The starting design was a 126-residue nanobody (VHH) directed against the YjcQ protein from Bacillota, of which the sequence used may represent a single domain.

Target sequence: MSDVKLTKDADALICALYKEYLQKRKDGKPKGEAKDLGGAEHIQQTIVPKWQLGDVEETLWELGRAGLLVCHPGDNTVYFAILADEGIIYMENRFRNGLSDVLGYIEKIKSILLW

Starting binder sequence: QVQLVESGGGLVQAGDSLRLSCAASGRTPDSYLMGWFRQALGKEREFVAVISSSSSRPYYTDSVKGRFTISRDNAKNTVYLQMNSLKPEDTAVYYCAREGDAQGRDFQKPEGYGYWGQGTQVTVSS

Predicted structure:
């Protein structure tokens, strides 16, 4: 199935990011635009505002090393984070009913995201 | 396979504006970064600007911030560089680039890009 191993923070973050991708797709955005998750500061402010920015950066780099994101360094941070095709495949296999499944899982792990 | 063609260069006076275009032949996925570099006579090719598929967060080298604007029309497979308040030090050959197939490189470095246009000359006289 999957050989991807993630910390609890990375697992929670990629699920939240995948939810954002799916929402953009549901709203009609082209796939290439929906994959664009912004940079670490944007993600911290909009997805995990209670995390320290450095923890967001470390977690994004972990997800990049795992092949689930494409992370571009710039301005001493992760300046662009793009959802990788292998990340989408991994999440599709995990959440077979799409948005409803990922929302259900996020509810179980929301204490990690501090929502 | 991917060919990039720049246009819009020319000779202008200091303070003028120019708009460069970069048309990609063939289909390039929207998720790849697109950028502009420039090379003045006798100098190394240097980073100017980059844009992602969403266009919400471009990045510029300091010397062009506030004067240059990069934009992207994914439907036309085209990237633009609007250059306002041009200065003689902006004189260079301007190159469009698309990041290489192995993504995730430093976007400010030429080594992160795998496809380059032939360049278009911009000359700004005082």
């Amino acid at each position: 199935m999957s050989d991807v191993k993630l910390t609890k923070d990375a697992d929670a973050l990629i699920c939240a990011l995948y939810k954002e991708y799916l929402q953009k797709r549901k709203d009609g955005k082209p796939k290439g635009e929906a994959k664009d998750l912004g940079g670490a500061e944007h993600i911290q402010q909009t997805i995990v505002p209670k995390w320290q920015l450095g923890d967001v950066e470390e977690t994004l780099w972990e997800l990049g090393r795992a092949g689930l994101l494409v992370c571009h360094p710039g301005d001493n941070t992760v300046y662009f984070a793009i959802l990788a095709d292998e990340g989408i495949i991994y999440m599709e296999n995990r959440f077979r009913n799409g948005l409803s499944d990922v929302l259900g899982y996020i509810e179980k792990i929301k204490s990690i995201l501090l929502w | 396979q991917v060919q990039l063609v720049e246009s819009g260069g020319g000779l202008v006076q200091a303070g003028d504006s120019l708009r460069l275009s970069c048309a990609a032949s063939g289909r390039t996925p929207d998720s790849y970064l697109m950028g502009w570099f420039r090379q003045a006579l006798g100098k190394e090719r240097e980073f100017v600007a980059v844009i992602s598929s969403s266009s919400s967060r471009p990045y510029y080298t300091d010397s062009v911030k506030g004067r240059f604007t990069i934009s992207r029309d994914n439907a036309k497979n085209t990237v633009y560089l609007q250059m306002n308040s041009l200065k003689p030090e902006d004189t260079a050959v301007y190159y469009c680039a698309r990041e290489g197939d192995a993504q995730g490189r430093d976007f400010q470095k030429p080594e992160g890009y795998g496809y380059w246009g032939q360049g278009t000359q911009v000359t700004v006289s005082s």

Residues were numbered sequentially along each chain, not by an antibody scheme. All structures and binding effects were computed, and none was observed experimentally.

All three complementarity-determining regions (CDRs) met the target. In CDR1, Asp30 lay against target Gly32, and Leu33 against target His72 and Phe80. In CDR2, Ser52 and Ser54 hydrogen-bonded to target Asp36, while Arg57, Pro58 and Tyr59 gathered around target Tyr79. In CDR3, Glu99 and the Gly104 backbone hydrogen-bonded to target His72, and Phe107 covered target Gly74, Tyr79 and Phe80. Each mutant was made from, and compared with, the best design so far, termed the template.

## Mutant 1: S52L, S53N

S52L with S53N was predicted to strengthen binding. Binder Leu52 gave up the serine's hydrogen bond to target Asp36 but packed against that residue, kept its contact with target Phe80 and reached target Ile82. Binder Ser53 had bonded to the backbone of target Gly32, whereas Asn53 found no stable partner. The binder's Arg105 backbone gained a bond to target His72. Better coverage of the hydrophobic strand residues plausibly outweighed the polar losses. Both mutations were carried forward.

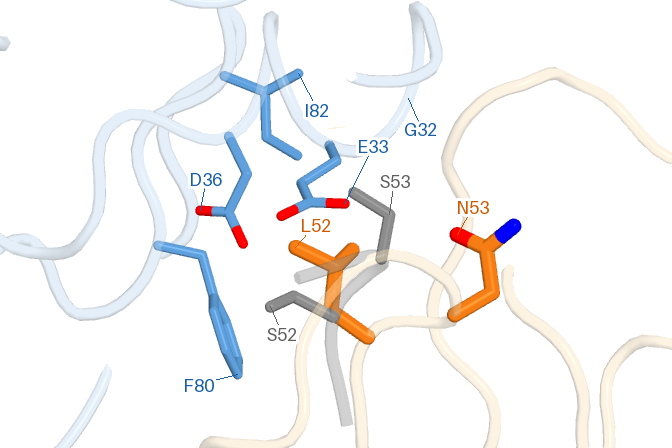
S52L and S53N near target Gly32, Asp36, Phe80 and Ile82, with old side chains in gray, new ones in orange and target residues in blue. In every panel, a dashed line is a polar contact in that particular model; only those that persist from model to model count as bonds in the text.

## Mutant 2: R105G, D106F

When R105G and D106F were applied to CDR3, predicted binding stayed about level. Gly105 preserved the hydrogen bond to target His72, which came from the binder's backbone, and Phe106 rested on target Pro73 as the aspartate had. The template was retained.

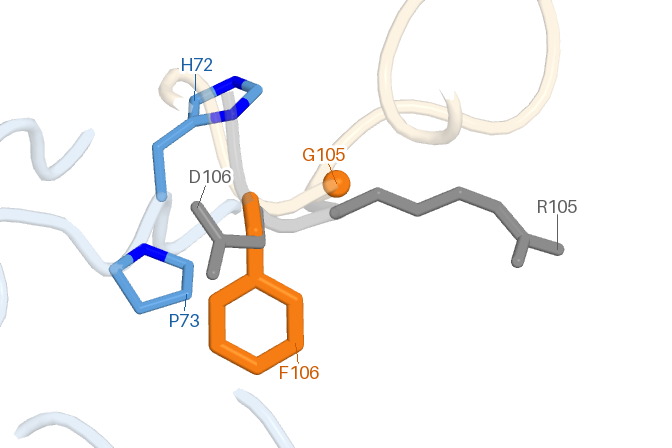
R105G and D106F beside target His72 and Pro73.

## Mutant 3: S31I, D101E

The modelled interface for S31I with D101E was better than that of the template. In CDR1, Ser31 had only grazed target Ile82, whereas Ile31 packed against target Gly32, Lys35, Asp36 and Ile82, bridging helix and strand. Binder Ser56 also gained contact with target Phe80. CDR3 position 101 made no lasting contact before or after, so the larger, branched side chain at 31 was the likelier cause, although it was not tested alone. Both mutations were kept.

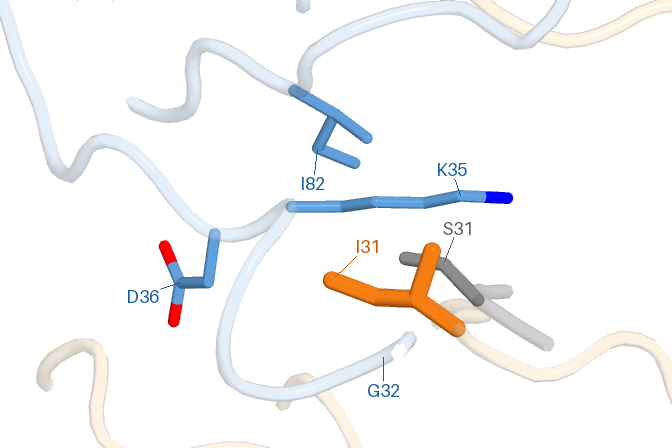
S31I with target Gly32, Lys35, Asp36 and Ile82.

## Mutant 4: Q103R, D106F

On introducing Q103R and D106F, we saw tighter predicted binding. In CDR3, Gln103 had only brushed target Val70 and His72. The longer, positively charged Arg103 lay along target Val70 and formed a salt bridge with Glu86 on a target helix. Binder Phe106 turned a marginal contact with target Pro73 into packing on Pro73 and Gly74, and binder Tyr59 and Gln108 gained hydrogen bonds to target Asp75. Since D106F had brought no evident benefit in mutant 2, the salt bridge may have mattered more. This mutant became the template.

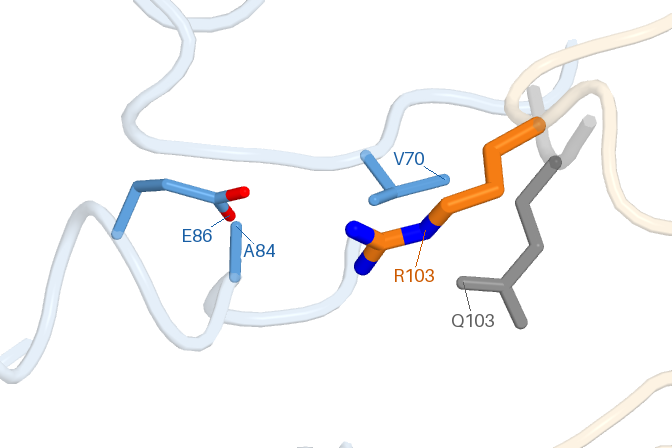
Q103R with target Val70, Ala84 and Glu86.

## Mutant 5: R103N, G104Q

R103N with G104Q weakened predicted binding. The short, neutral Asn103 still touched target Val70 but lost the salt bridge to target Glu86, a likely source of the decline. Binder Gly104 had skimmed the target strand from Val70 to Pro73, and Gln104 made no stable contact. Binder Phe106 also slipped off target Gly74. Neither mutation was kept.

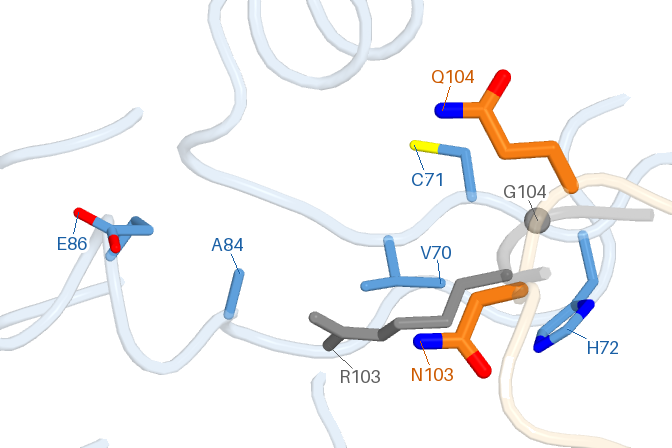
R103N and G104Q near target Val70, Cys71, His72 and Glu86.

## Mutant 6: S54D, Y59S, R105N

When S54D, Y59S and R105N were applied, predicted binding fell sharply. In the template, binder Ser54, Tyr59 and the Arg105 backbone had hydrogen-bonded to target Asp36, Asp75 and His72, respectively. The mutant could not be placed reliably, so its contacts were unknown. Binder Asp54 may have repelled target Asp36, and Ser59 lacked the ring that had covered target Asp75 and Tyr79. The template stood.

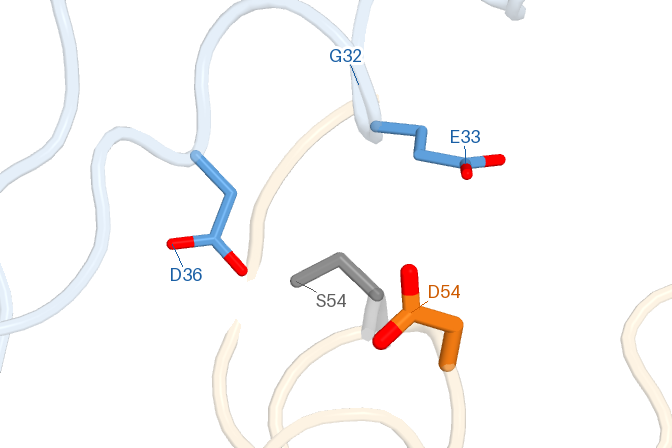
S54D with target Gly32, Glu33 and Asp36.

## Mutant 7: P58A, Q108Y

The computed interface for P58A with Q108Y was far worse than that of the template. In CDR2, Ala58 lost the proline's backbone hydrogen bond to target Tyr79. In CDR3, Tyr108 lost the glutamine's bond to the target Asp75 backbone and only grazed that region. CDR2 gained contacts with target Asp36, but binder Asp30 and Leu33 lost packing, suggesting a shifted pose. The mutant was discarded.

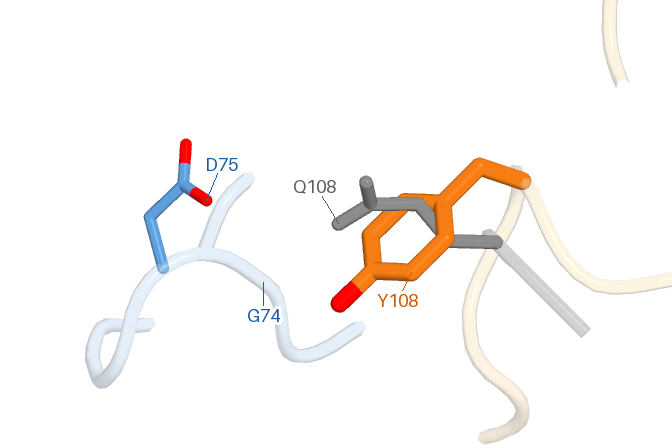
Q108Y beside target Gly74 and Asp75.

## Mutant 8: P58A, R105G

Introducing P58A with R105G gave much looser predicted binding. The two positions kept their backbone bonds to target Tyr79 and His72, so their own contacts did not explain the result. Elsewhere, CDR2 lost contact with target Glu33 and Ile82. Because R105G had been tolerated in mutant 2 and both P58A mutants fared badly, the rigid proline may have helped to shape CDR2. The template was unchanged.

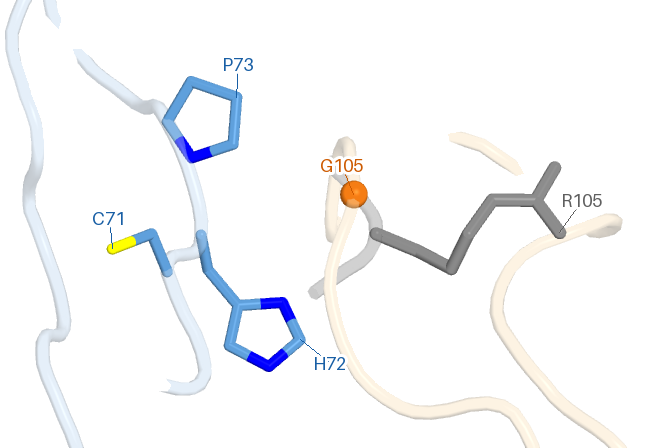
R105G with target Cys71, His72 and Pro73.

## Mutant 9: N53S, S56G

N53S with S56G left predicted binding essentially unchanged. Neither residue at binder position 53 engaged the target steadily. Gly56 lost the serine's hydrogen bonds to target Asp36 and its contact with target Phe80. Neighbouring binder Arg57, however, settled onto target Tyr79 and Phe80 and bonded to the Tyr79 backbone, which may have compensated. The pair was not adopted.

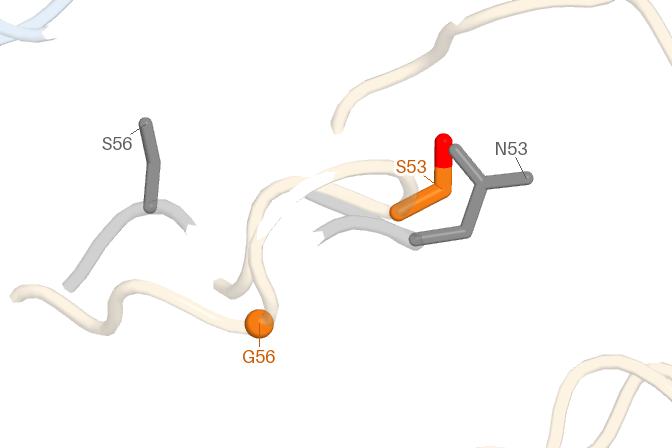
N53S and S56G, with the old binder laid onto the new pose and no target residue near enough to draw.

## Mutant 10: S54N, R103W

With S54N and R103W applied, predicted binding dropped steeply, and no dependable pose emerged. Tryptophan could not reproduce the salt bridge from binder Arg103 to target Glu86, and asparagine may have fitted poorly where the small binder Ser54 had bonded to target Asp36. The two effects were not separable, and neither mutation was kept.

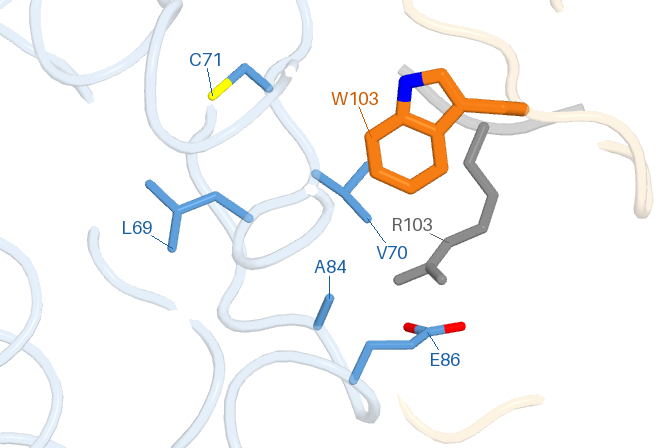
R103W laid onto the template's pose, near target Val70, Ala84 and Glu86.

## Mutant 11: I31T, R57L, F106I

The predicted interface for I31T, R57L and F106I was far poorer than the template's. The smaller, more polar Thr31 kept target Ile82 but lost target Gly32, Lys35 and Asp36. Binder Ile106 held target Pro73 but no longer Gly74, while Leu57, like the arginine, only skirted target Tyr79 and Phe80. Thinner packing in CDR1 and CDR3 probably contributed, despite a regained bond from binder Glu99 to target His72. The template was retained.

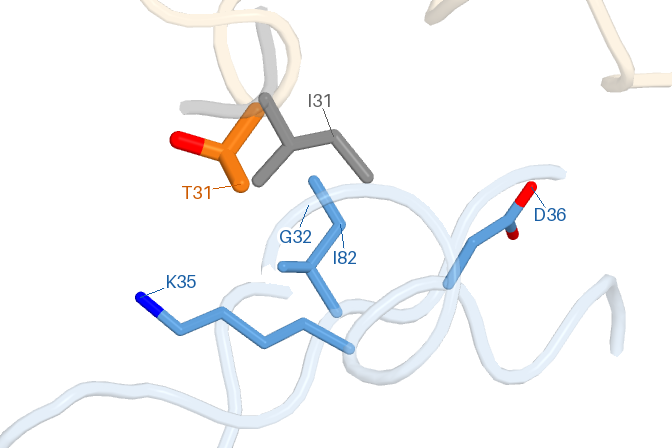
I31T with target Gly32, Lys35, Asp36 and Ile82.

## Mutant 12: L33T, S56F

On introducing L33T and S56F, we saw far looser binding in the prediction, with no trustworthy pose. Binder Leu33 had rested on the rings of target His72 and Phe80, which threonine may have been too short and polar to cover. Phenylalanine added bulk where binder Ser56 had hydrogen-bonded to target Asp36. Either could have been responsible, and both were dropped.

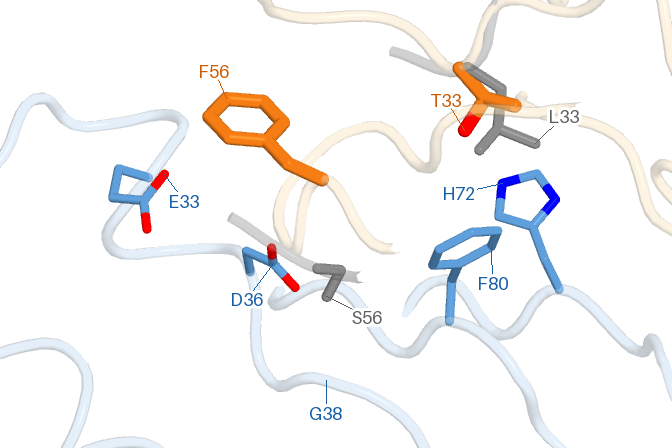
L33T and S56F laid onto the template's pose, near target Asp36, His72 and Phe80.

## Mutant 13: L33P, L52G, R105K

L33P, L52G and R105K together greatly weakened predicted binding and left the pose uncertain. Binder Leu33 and Leu52 had both contacted target Phe80, so their removal probably stripped hydrophobic packing, and proline may also have distorted CDR1. Lys105 could in principle have kept the backbone bond to target His72. None was carried forward.

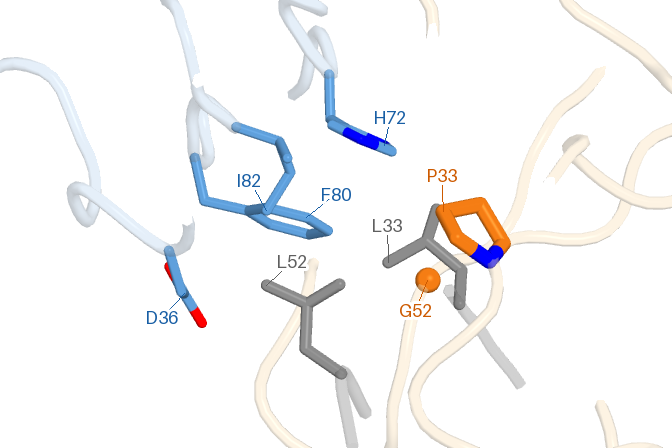
L33P and L52G with target Asp36, His72, Phe80 and Ile82.

## Mutant 14: L33Y, G104W

When L33Y and G104W were applied, predicted binding went down substantially. No reliable complex was obtained, but crowding was a reasonable inference. Tyrosine replaced a leucine already against target His72 and Phe80, and tryptophan replaced a glycine lying beside the target's Val70–Pro73 strand. The template stood.

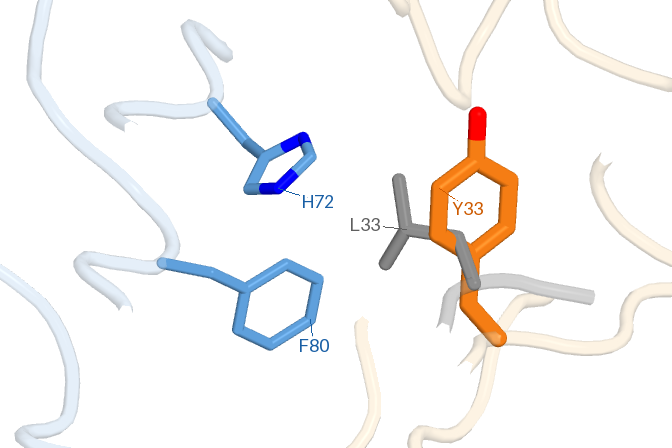
L33Y beside target His72 and Phe80.

## Mutant 15: D30A, I31M, L33W

The modelled interface for D30A, I31M and L33W was much worse than that of the template, and its geometry was unresolved. These CDR1 mutations removed the charge that had paired Asp30 with target Lys35, replaced the closely packed Ile31 with a flexible chain, and put a large ring where Leu33 had met target His72 and Phe80. Every replacement of binder Leu33 had thus accompanied a large decline, though always alongside other mutations. The mutant was discarded.

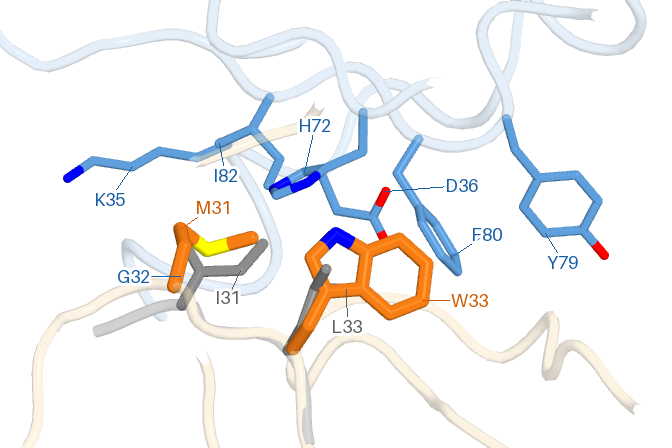
I31M and L33W laid onto the template's pose, near target Lys35, His72, Phe80 and Ile82.

## Mutant 16: S56G, R105G, G112L

Introducing S56G, R105G and G112L gave tighter predicted binding. In CDR3, Leu112 reached target His72 from a position that had made no stable contact, and Gly105 kept its bond to His72 while adding a backbone-to-backbone bond with target Cys71. Binder Gly56 again gave up target Asp36 and Phe80, and CDR2 lost contacts with target Glu33 and Ile82, but binder Ser55 bonded to Asp36 and Arg57 engaged target Tyr79. S56G and R105G had each appeared in neutral mutants, which pointed to Leu112 without isolating it. All three were kept.

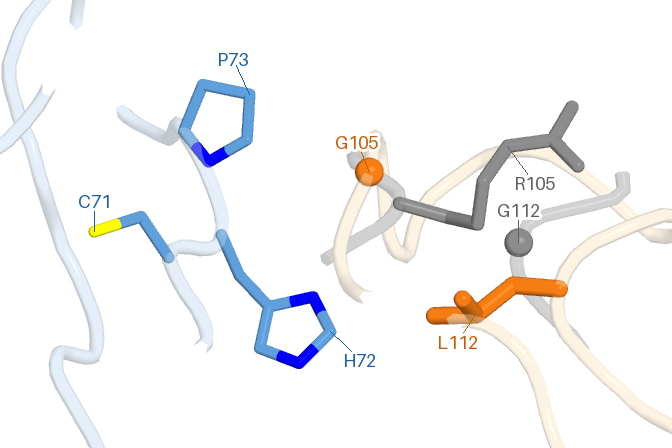
R105G and G112L with target Cys71, His72 and Pro73.

## Final design

Mutant 16 was the best design overall, with a confidently modelled interface and far better predicted binding than the start. It carried S31I, S52L, S53N, S56G, D101E, Q103R, R105G, D106F and G112L.

Final binder sequence: QVQLVESGGGLVQAGDSLRLSCAASGRTPDIYLMGWFRQALGKEREFVAVILNSSGRPYYTDSVKGRFTISRDNAKNTVYLQMNSLKPEDTAVYYCAREGEARGGFFQKPELYGYWGQGTQVTVSS

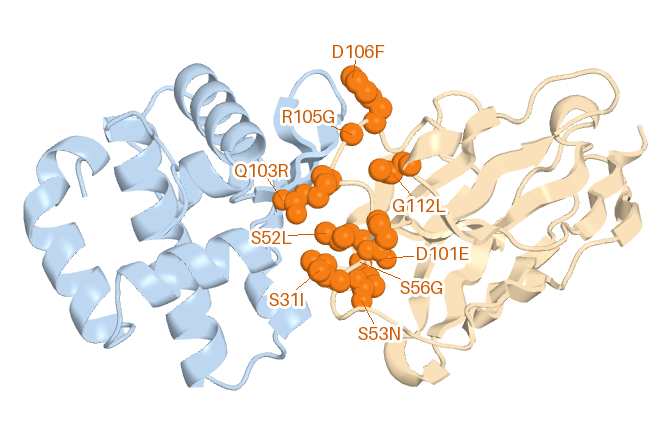
The final complex, with the target in pale blue, the binder in pale orange and side chains that differ from the start as orange spheres.

## What the predictions favored

The predictions favored hydrophobic coverage of the target strands bearing His72, Tyr79, Phe80 and Ile82. The binder supplied this through medium-sized aliphatic side chains at Ile31, Leu33, Leu52 and Leu112 and aromatic rings at Tyr59 and Phe107. Around this core, the preferred designs paired binder Arg103 with target Glu86 and binder Asp30 with target Lys35, and offered the small hydroxyl side chains of Ser54 and Ser55 to target Asp36. Backbone hydrogen bonds came from binder position 58, where proline was preferred, and position 105, where glycine sufficed. Binder positions 53 and 101 made no steady contact in the final design.

The predictions disfavored mutants that replaced binder Leu33 or Pro58, shrank the side chains at 31, 52 or 59, removed the positive charge at 103, enlarged Gly104, or put aspartate or asparagine at 54. Because all mutations were made in combination, these preferences for individual positions remained inferences.